Student: What is the target?

Tutor: A bacterial DUF2141 domain-containing protein, possibly just one domain of it. The site combines strands, a short helical stretch and loops, with both hydrophobic and polar side chains.

Student: Here is the target sequence: MKKITLSLLLVSSLSYATNIEINISNIKPIVGKLSIALDTKDTYNKDDKSNSVFSARKNISTSKHKIIISDVDAGTYALSIFHDVDNDNKLSTNLLGMPNEGYGFSNNVVGNFGKPTFKEASFIVNGEQETIKLNVVLIR

And the starting design, a 67-residue minibinder: SSFPYNFNNAFGVLSPERARRFFRALRRAIREGDRARIRELLEMVRRAERYMIFPESFLRELREILQ

Here is the predicted structure of the unmutated complex.
Amino acid sequence: MKKITLSLLLVSSLSYATNIEINISNIKPIVGKLSIALDTKDTYNKDDKSNSVFSARKNISTSKHKIIISDVDAGTYALSIFHDVDNDNKLSTNLLGMPNEGYGFSNNVVGNFGKPTFKEASFIVNGEQETIKLNVVLIR
Amino acid sequence: SSFPYNFNNAFGVLSPERARRFFRALRRAIREGDRARIRELLEMVRRAERYMIFPESFLRELREILQ
């Protein structure tokens, strides 16, 4: 009897370190870089991304890119992507104050009165999957 | 590896100053008959409609110019 109970406990303790596969589309022009951030609730609205779960700038070679974020712990996250066409690490804006350059969020959410909220952009990593796939279509 | 500094402040309610700059540019383009510029300016409004709150005064002035 005790042997069976121990075996069940050992099996139930396993979980994955999850990879997030991000497929980014509608990248144009094919110049500049993609700035990518994976955030928790506490870091999503911070300009300084040094404490984000992941942040990177990636070179652009095609109108579609795949990016893999490895070893993500269970939790709730939001993904933000910005196409930095001018390589100035700033979001260029038009006369109305709208971004001139492509951007996107997890869930392909569009904010009502500004940037989408963390809740709107968030997704759950539960540790039960090896890979989570996200499709982000840049808004231009 | 940093995210753009101004990203969190790029959206919101259209400010009076930006509205004035936009209408100055639109009225100039109309006065000069610059059709390409007029199309470009109107496309900015179309693109912004799902992200930005346009004050009623902005929408009213836009309708008046385009009637």

How do they fit together?

Tutor: The starting design has no reliably predicted placement. All structures and binding effects here are computed, not measured.

Student: The first mutant puts glutamine in place of the binder's Ala10, valine in place of Arg18 and glycine in place of Met52. How does it fare?

Tutor: It ranks worse than the start. Positions 10 and 52 lie in loops and 18 in helix 2. Neither design docks convincingly, so contacts cannot explain the drop.

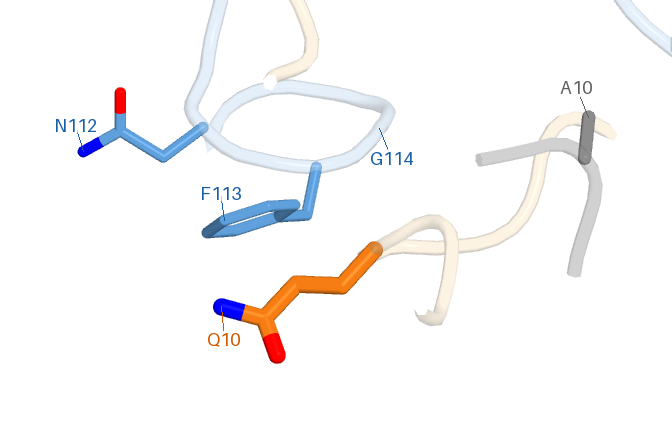
Glutamine in place of Ala10 near target Asn112, Phe113 and Gly114, with the old binder overlaid on the new pose, the old side chain gray, the new orange and target residues blue. These views use one predicted model apiece and draw its polar contacts as dashes; the text follows the consensus of the predictions, so the two can differ.

Student: What about glutamine in place of Phe22 and tryptophan in place of Phe54?

Tutor: Predicted affinity falls. Helix 2 loses an aromatic ring and a loop gains a larger one, but the pose is too uncertain to blame either.

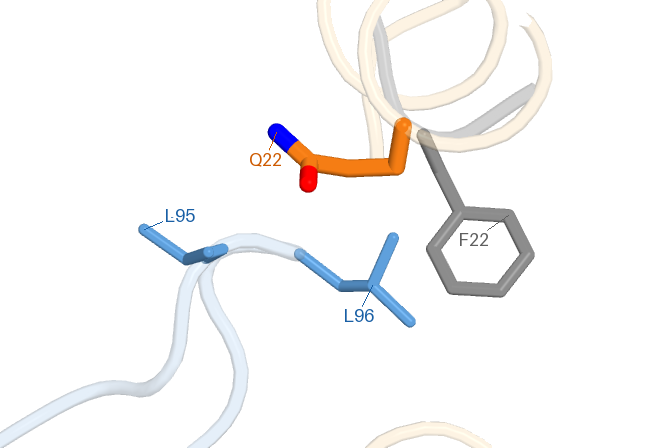
Glutamine in place of Phe22, overlaid near target Leu95 and Leu96.

Student: And leucine in place of Phe7, with valine in place of Arg50?

Tutor: The modelled interaction gets weaker. Helix 1 gives up a ring and helix 3 a positive charge, with no trustworthy contacts to interpret.

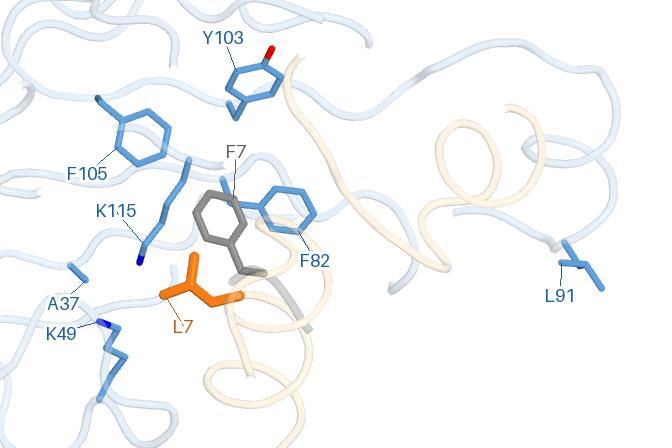
Leucine in place of Phe7, with target Phe82, Leu91, Tyr103 and Phe105.

Student: Glutamine in place of Phe3 and methionine in place of Arg18?

Tutor: This mutant ranks worse. Helix 1 becomes more polar and helix 2 less so, and the placement stays unresolved.

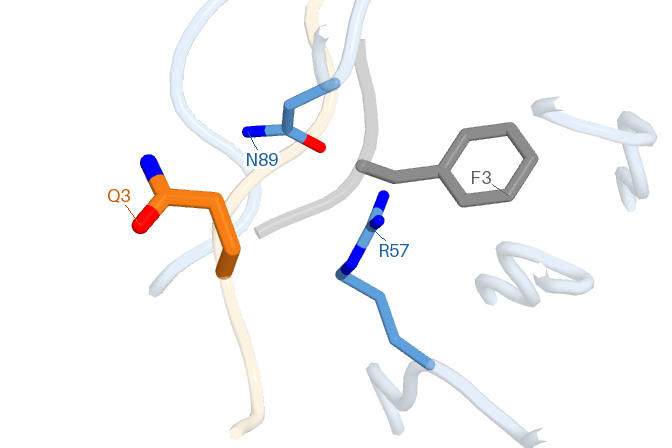
Glutamine in place of Phe3, overlaid near target Arg57 and Asn89.

Student: What does methionine in place of Asn6 do?

Tutor: Predicted affinity stays about level. A flexible hydrophobic chain replaces an amide in helix 1 without settling the binder on the target.

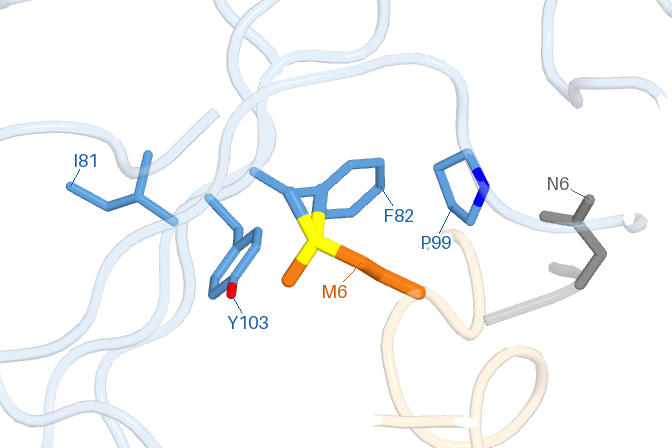
Methionine in place of Asn6, overlaid near target Ile81, Phe82, Pro99 and Tyr103.

Student: How about leucine in place of Phe11, valine in place of Leu14 and valine in place of Ala48?

Tutor: The mutant ranks worse. Two loop side chains shrink and one in helix 3 grows. Without a dependable pose, the cause is unclear.

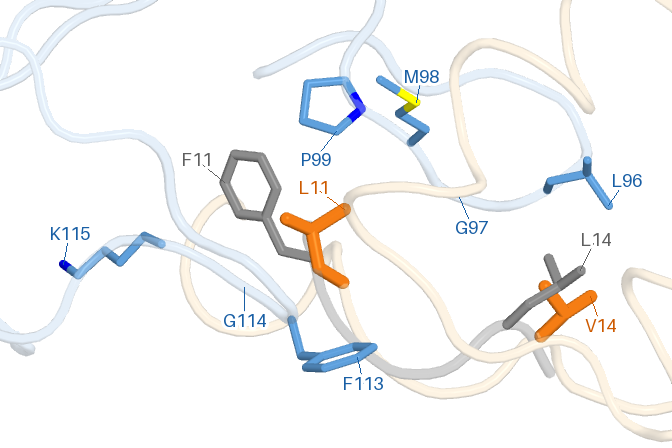
Leucine in place of Phe11 and valine in place of Leu14, with target Leu96, Met98, Pro99 and Phe113.

Student: Isoleucine in place of Asn8?

Tutor: Predicted affinity falls. This helix 1 side chain can no longer form hydrogen bonds, which may matter, though no partner is established.

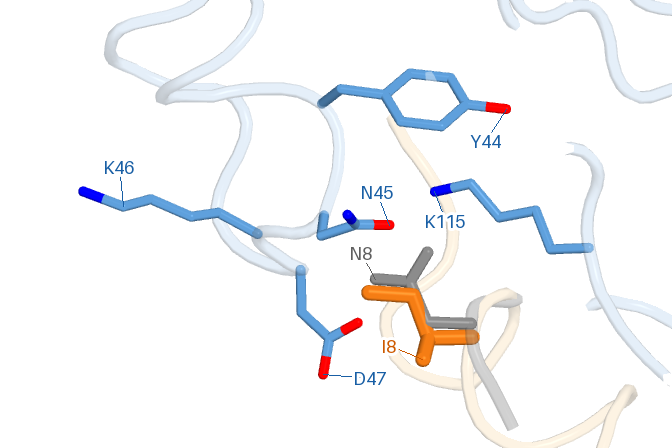
Isoleucine in place of Asn8, with target Tyr44, Asn45, Asp47 and Lys115.

Student: Take leucine in place of Phe3, glutamate in place of Arg18 and asparagine in place of Tyr51.

Tutor: The ranking hardly moves, despite a reversed charge and two lost rings. Their effects could be small or could cancel, and the docking remains uncertain.

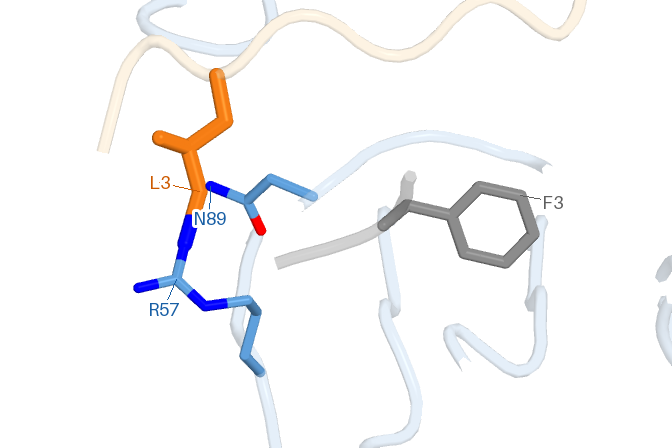
Leucine in place of Phe3, overlaid near target Arg57 and Asn89.

Student: What if asparagine goes in place of both Phe3 and Phe22?

Tutor: The modelled interaction weakens. Every mutant so far with a polar amide at either position has ranked worse, hinting that hydrophobic side chains suit them, but neither was changed alone.

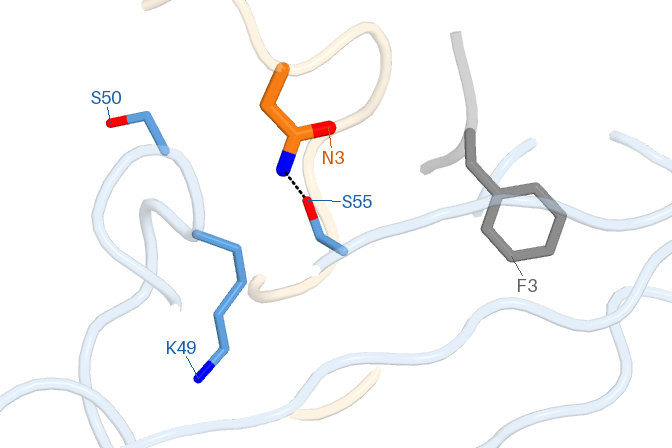
Asparagine in place of Phe3, overlaid near target Lys49, Ser50 and Ser55.

Student: Tyrosine in place of Arg37 and phenylalanine in place of Tyr51?

Tutor: It ranks about the same. Helix 3 trades a charge for a ring and sheds a hydroxyl, and no clear binding mode emerges.

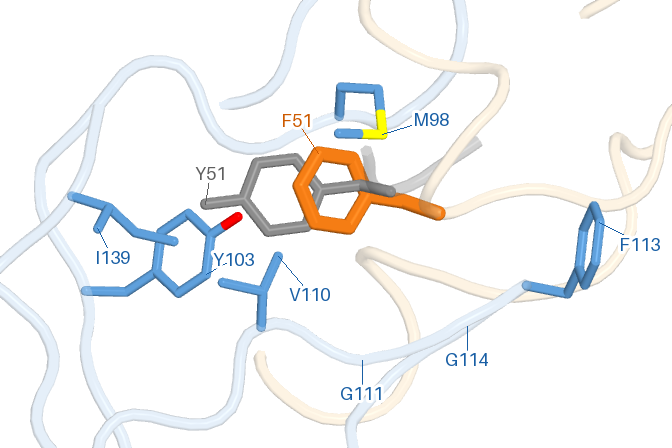
Phenylalanine in place of Tyr51, with target Met98, Val110, Phe113 and Ile139.

Student: And phenylalanine in place of Ala10?

Tutor: Predicted affinity is essentially unchanged. The extra bulk in this loop brings no reliable contacts.

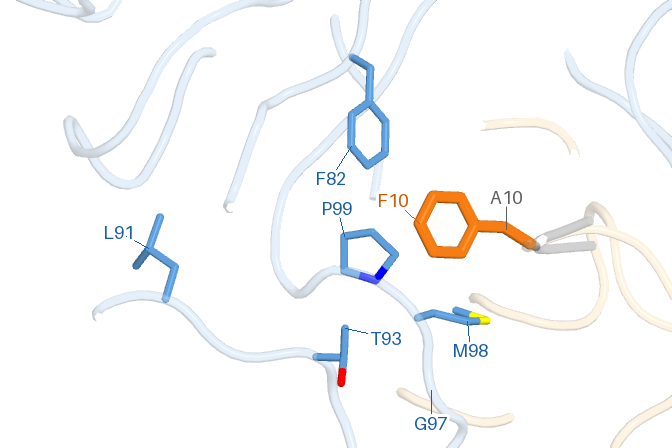
Phenylalanine in place of Ala10, with target Phe82, Leu91, Met98 and Pro99.

Student: What about tryptophan in place of Ala25?

Tutor: It ranks worse, so the start remains the best design so far. The large ring might crowd helix 2, but the uncertain pose leaves that a guess.

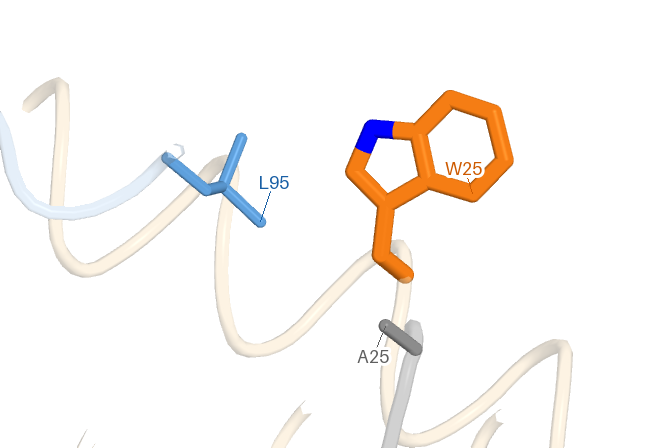
Tryptophan in place of Ala25, with target Leu95.

Student: Leucine in place of Phe3, serine in place of Pro4 and asparagine in place of Tyr5?

Tutor: This ranks better and becomes the best design so far. Helix 1, previously unplaced, now has defined contacts. The backbone of Leu3 hydrogen-bonds to that of target Lys49, while Ser4 only grazes the surface. Asn5 forms a backbone hydrogen bond with target Asp47, hydrogen-bonds to Ser80 and rests against Lys49 and Phe82.

Removing proline frees a backbone NH, and smaller side chains may let this end approach more closely. The substitutions come together, though, so none earns the credit alone.

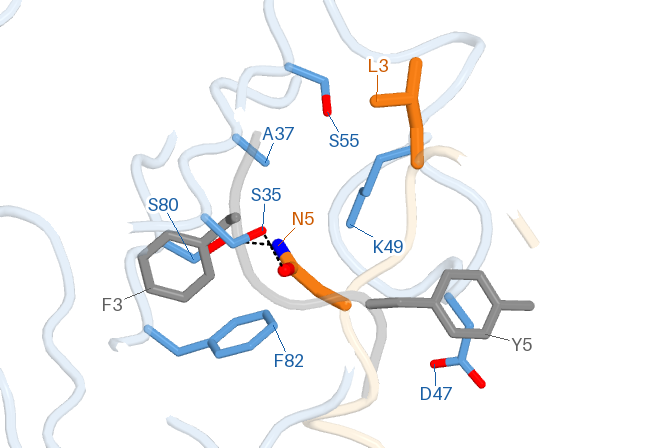
Leucine in place of Phe3 and asparagine in place of Tyr5, overlaid near target Asp47, Lys49, Ser80 and Phe82.

Student: On that design, what does methionine in place of Asn6 do?

Tutor: Predicted affinity rises sharply, and this mutant is carried forward. Asn6 lay against target Lys90 and Leu91, hydrogen-bonding to the Leu91 backbone. Met6 gives up that bond and nestles against Phe82, Asn89 and Leu91, where a pliable hydrophobic chain plausibly fits better.

The binder's tip also shifts. Ser1 gains hydrogen bonds to target Asp39 and Thr43, while Leu3 and Asn5 lose their backbone bonds and Asn5 leaves Lys49. This same substitution made little difference in the starting design, so its benefit seems to depend on the changes at positions 3 to 5.

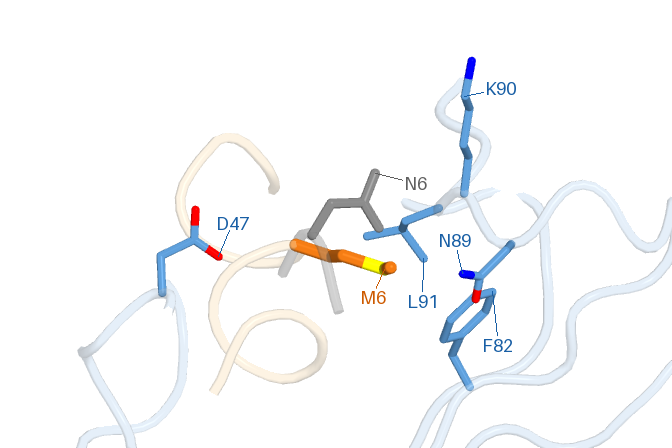
Methionine in place of Asn6, with target Phe82, Asn89, Lys90 and Leu91.

Student: What about methionine in place of Phe11 and leucine in place of Phe23?

Tutor: The modelled interaction gets stronger, making this the best design so far. Like Phe11, Met11 forms a backbone hydrogen bond with target Gly97 and touches Met98, Pro99, Tyr103 and Gly114, though it drops Lys115. Position 23, in helix 2, has no lasting target contact before or after.

Elsewhere, the binder's Ser2 now meets target Asp48, Phe22 meets Leu95 and Arg47 meets Met98, while Asn5 leaves Asn45 and Phe54 leaves Leu96. The binder may be seating itself differently, through either substitution or both.

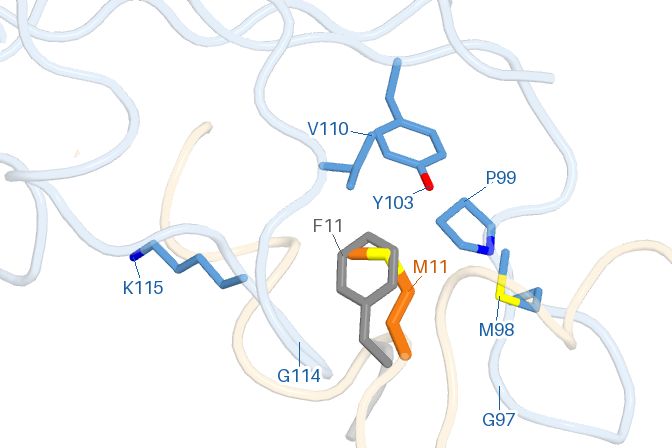
Methionine in place of Phe11, with target Gly97, Met98, Pro99 and Tyr103.

Student: And isoleucine in place of Ala48?

Tutor: That ranks far worse and is not kept. Ala48, in helix 3, sits against target Met98, and Ile48 reaches Leu96 as well. But the hydrogen bonds from the binder's Met11 to target Gly97 and from Asn5 to Lys115 disappear, as does the contact of Ser2 with Asp48. The branched side chain probably pushes the binder out of position. The earlier mutant containing valine here also ranked worse, although it carried other substitutions.

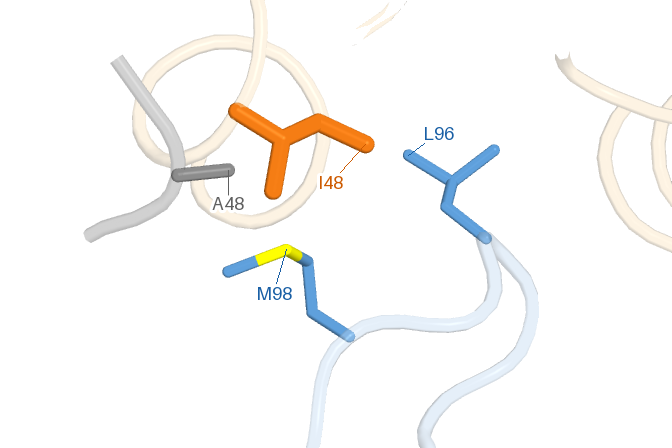
Isoleucine in place of Ala48, with target Leu96 and Met98.

Student: Which design is best overall?

Tutor: The one carrying Leu3, Ser4, Asn5, Met6, Met11 and Leu23. It ranks far better than the start, and its interface is confidently predicted.

Its sequence is: SSLSNMFNNAMGVLSPERARRFLRALRRAIREGDRARIRELLEMVRRAERYMIFPESFLRELREILQ

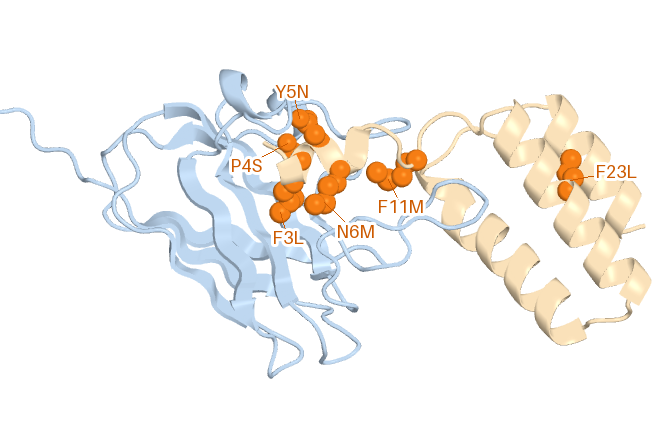
The whole final complex, with the target pale blue, the binder pale orange and side chains that differ from the start as orange spheres.

Student: So what does this target want from a binder?

Tutor: The predictions favor a first helix combining hydrophobic and polar side chains. The binder's Leu3 lies against target Ile36 and Ala37, Met6 against Phe82 and Leu91, and Phe7 against Leu91, Tyr103 and Phe105. Methionine at 6 is the best-supported single choice, given Leu3, Ser4 and Asn5. Small polar residues supply hydrogen bonds: Ser1 and Ser4 to target Asp39, and Asn5 and Asn8 to Lys115.

They also favor hydrophobic cover for the target loop from Leu95 to Pro99. The binder's Met11, Leu14, Phe22, Tyr51 and Met52 provide it, and the Met11 backbone bonds to target Gly97. These roles come mostly from the modelled structure, without isolated substitutions to confirm them.

The predictions argue against isoleucine at 8, tryptophan at 25 and, more tentatively, polar amides at 3 and 22. Above all, they favor keeping position 48 small where it faces target Met98, since added bulk there appears to cost hydrogen bonds elsewhere.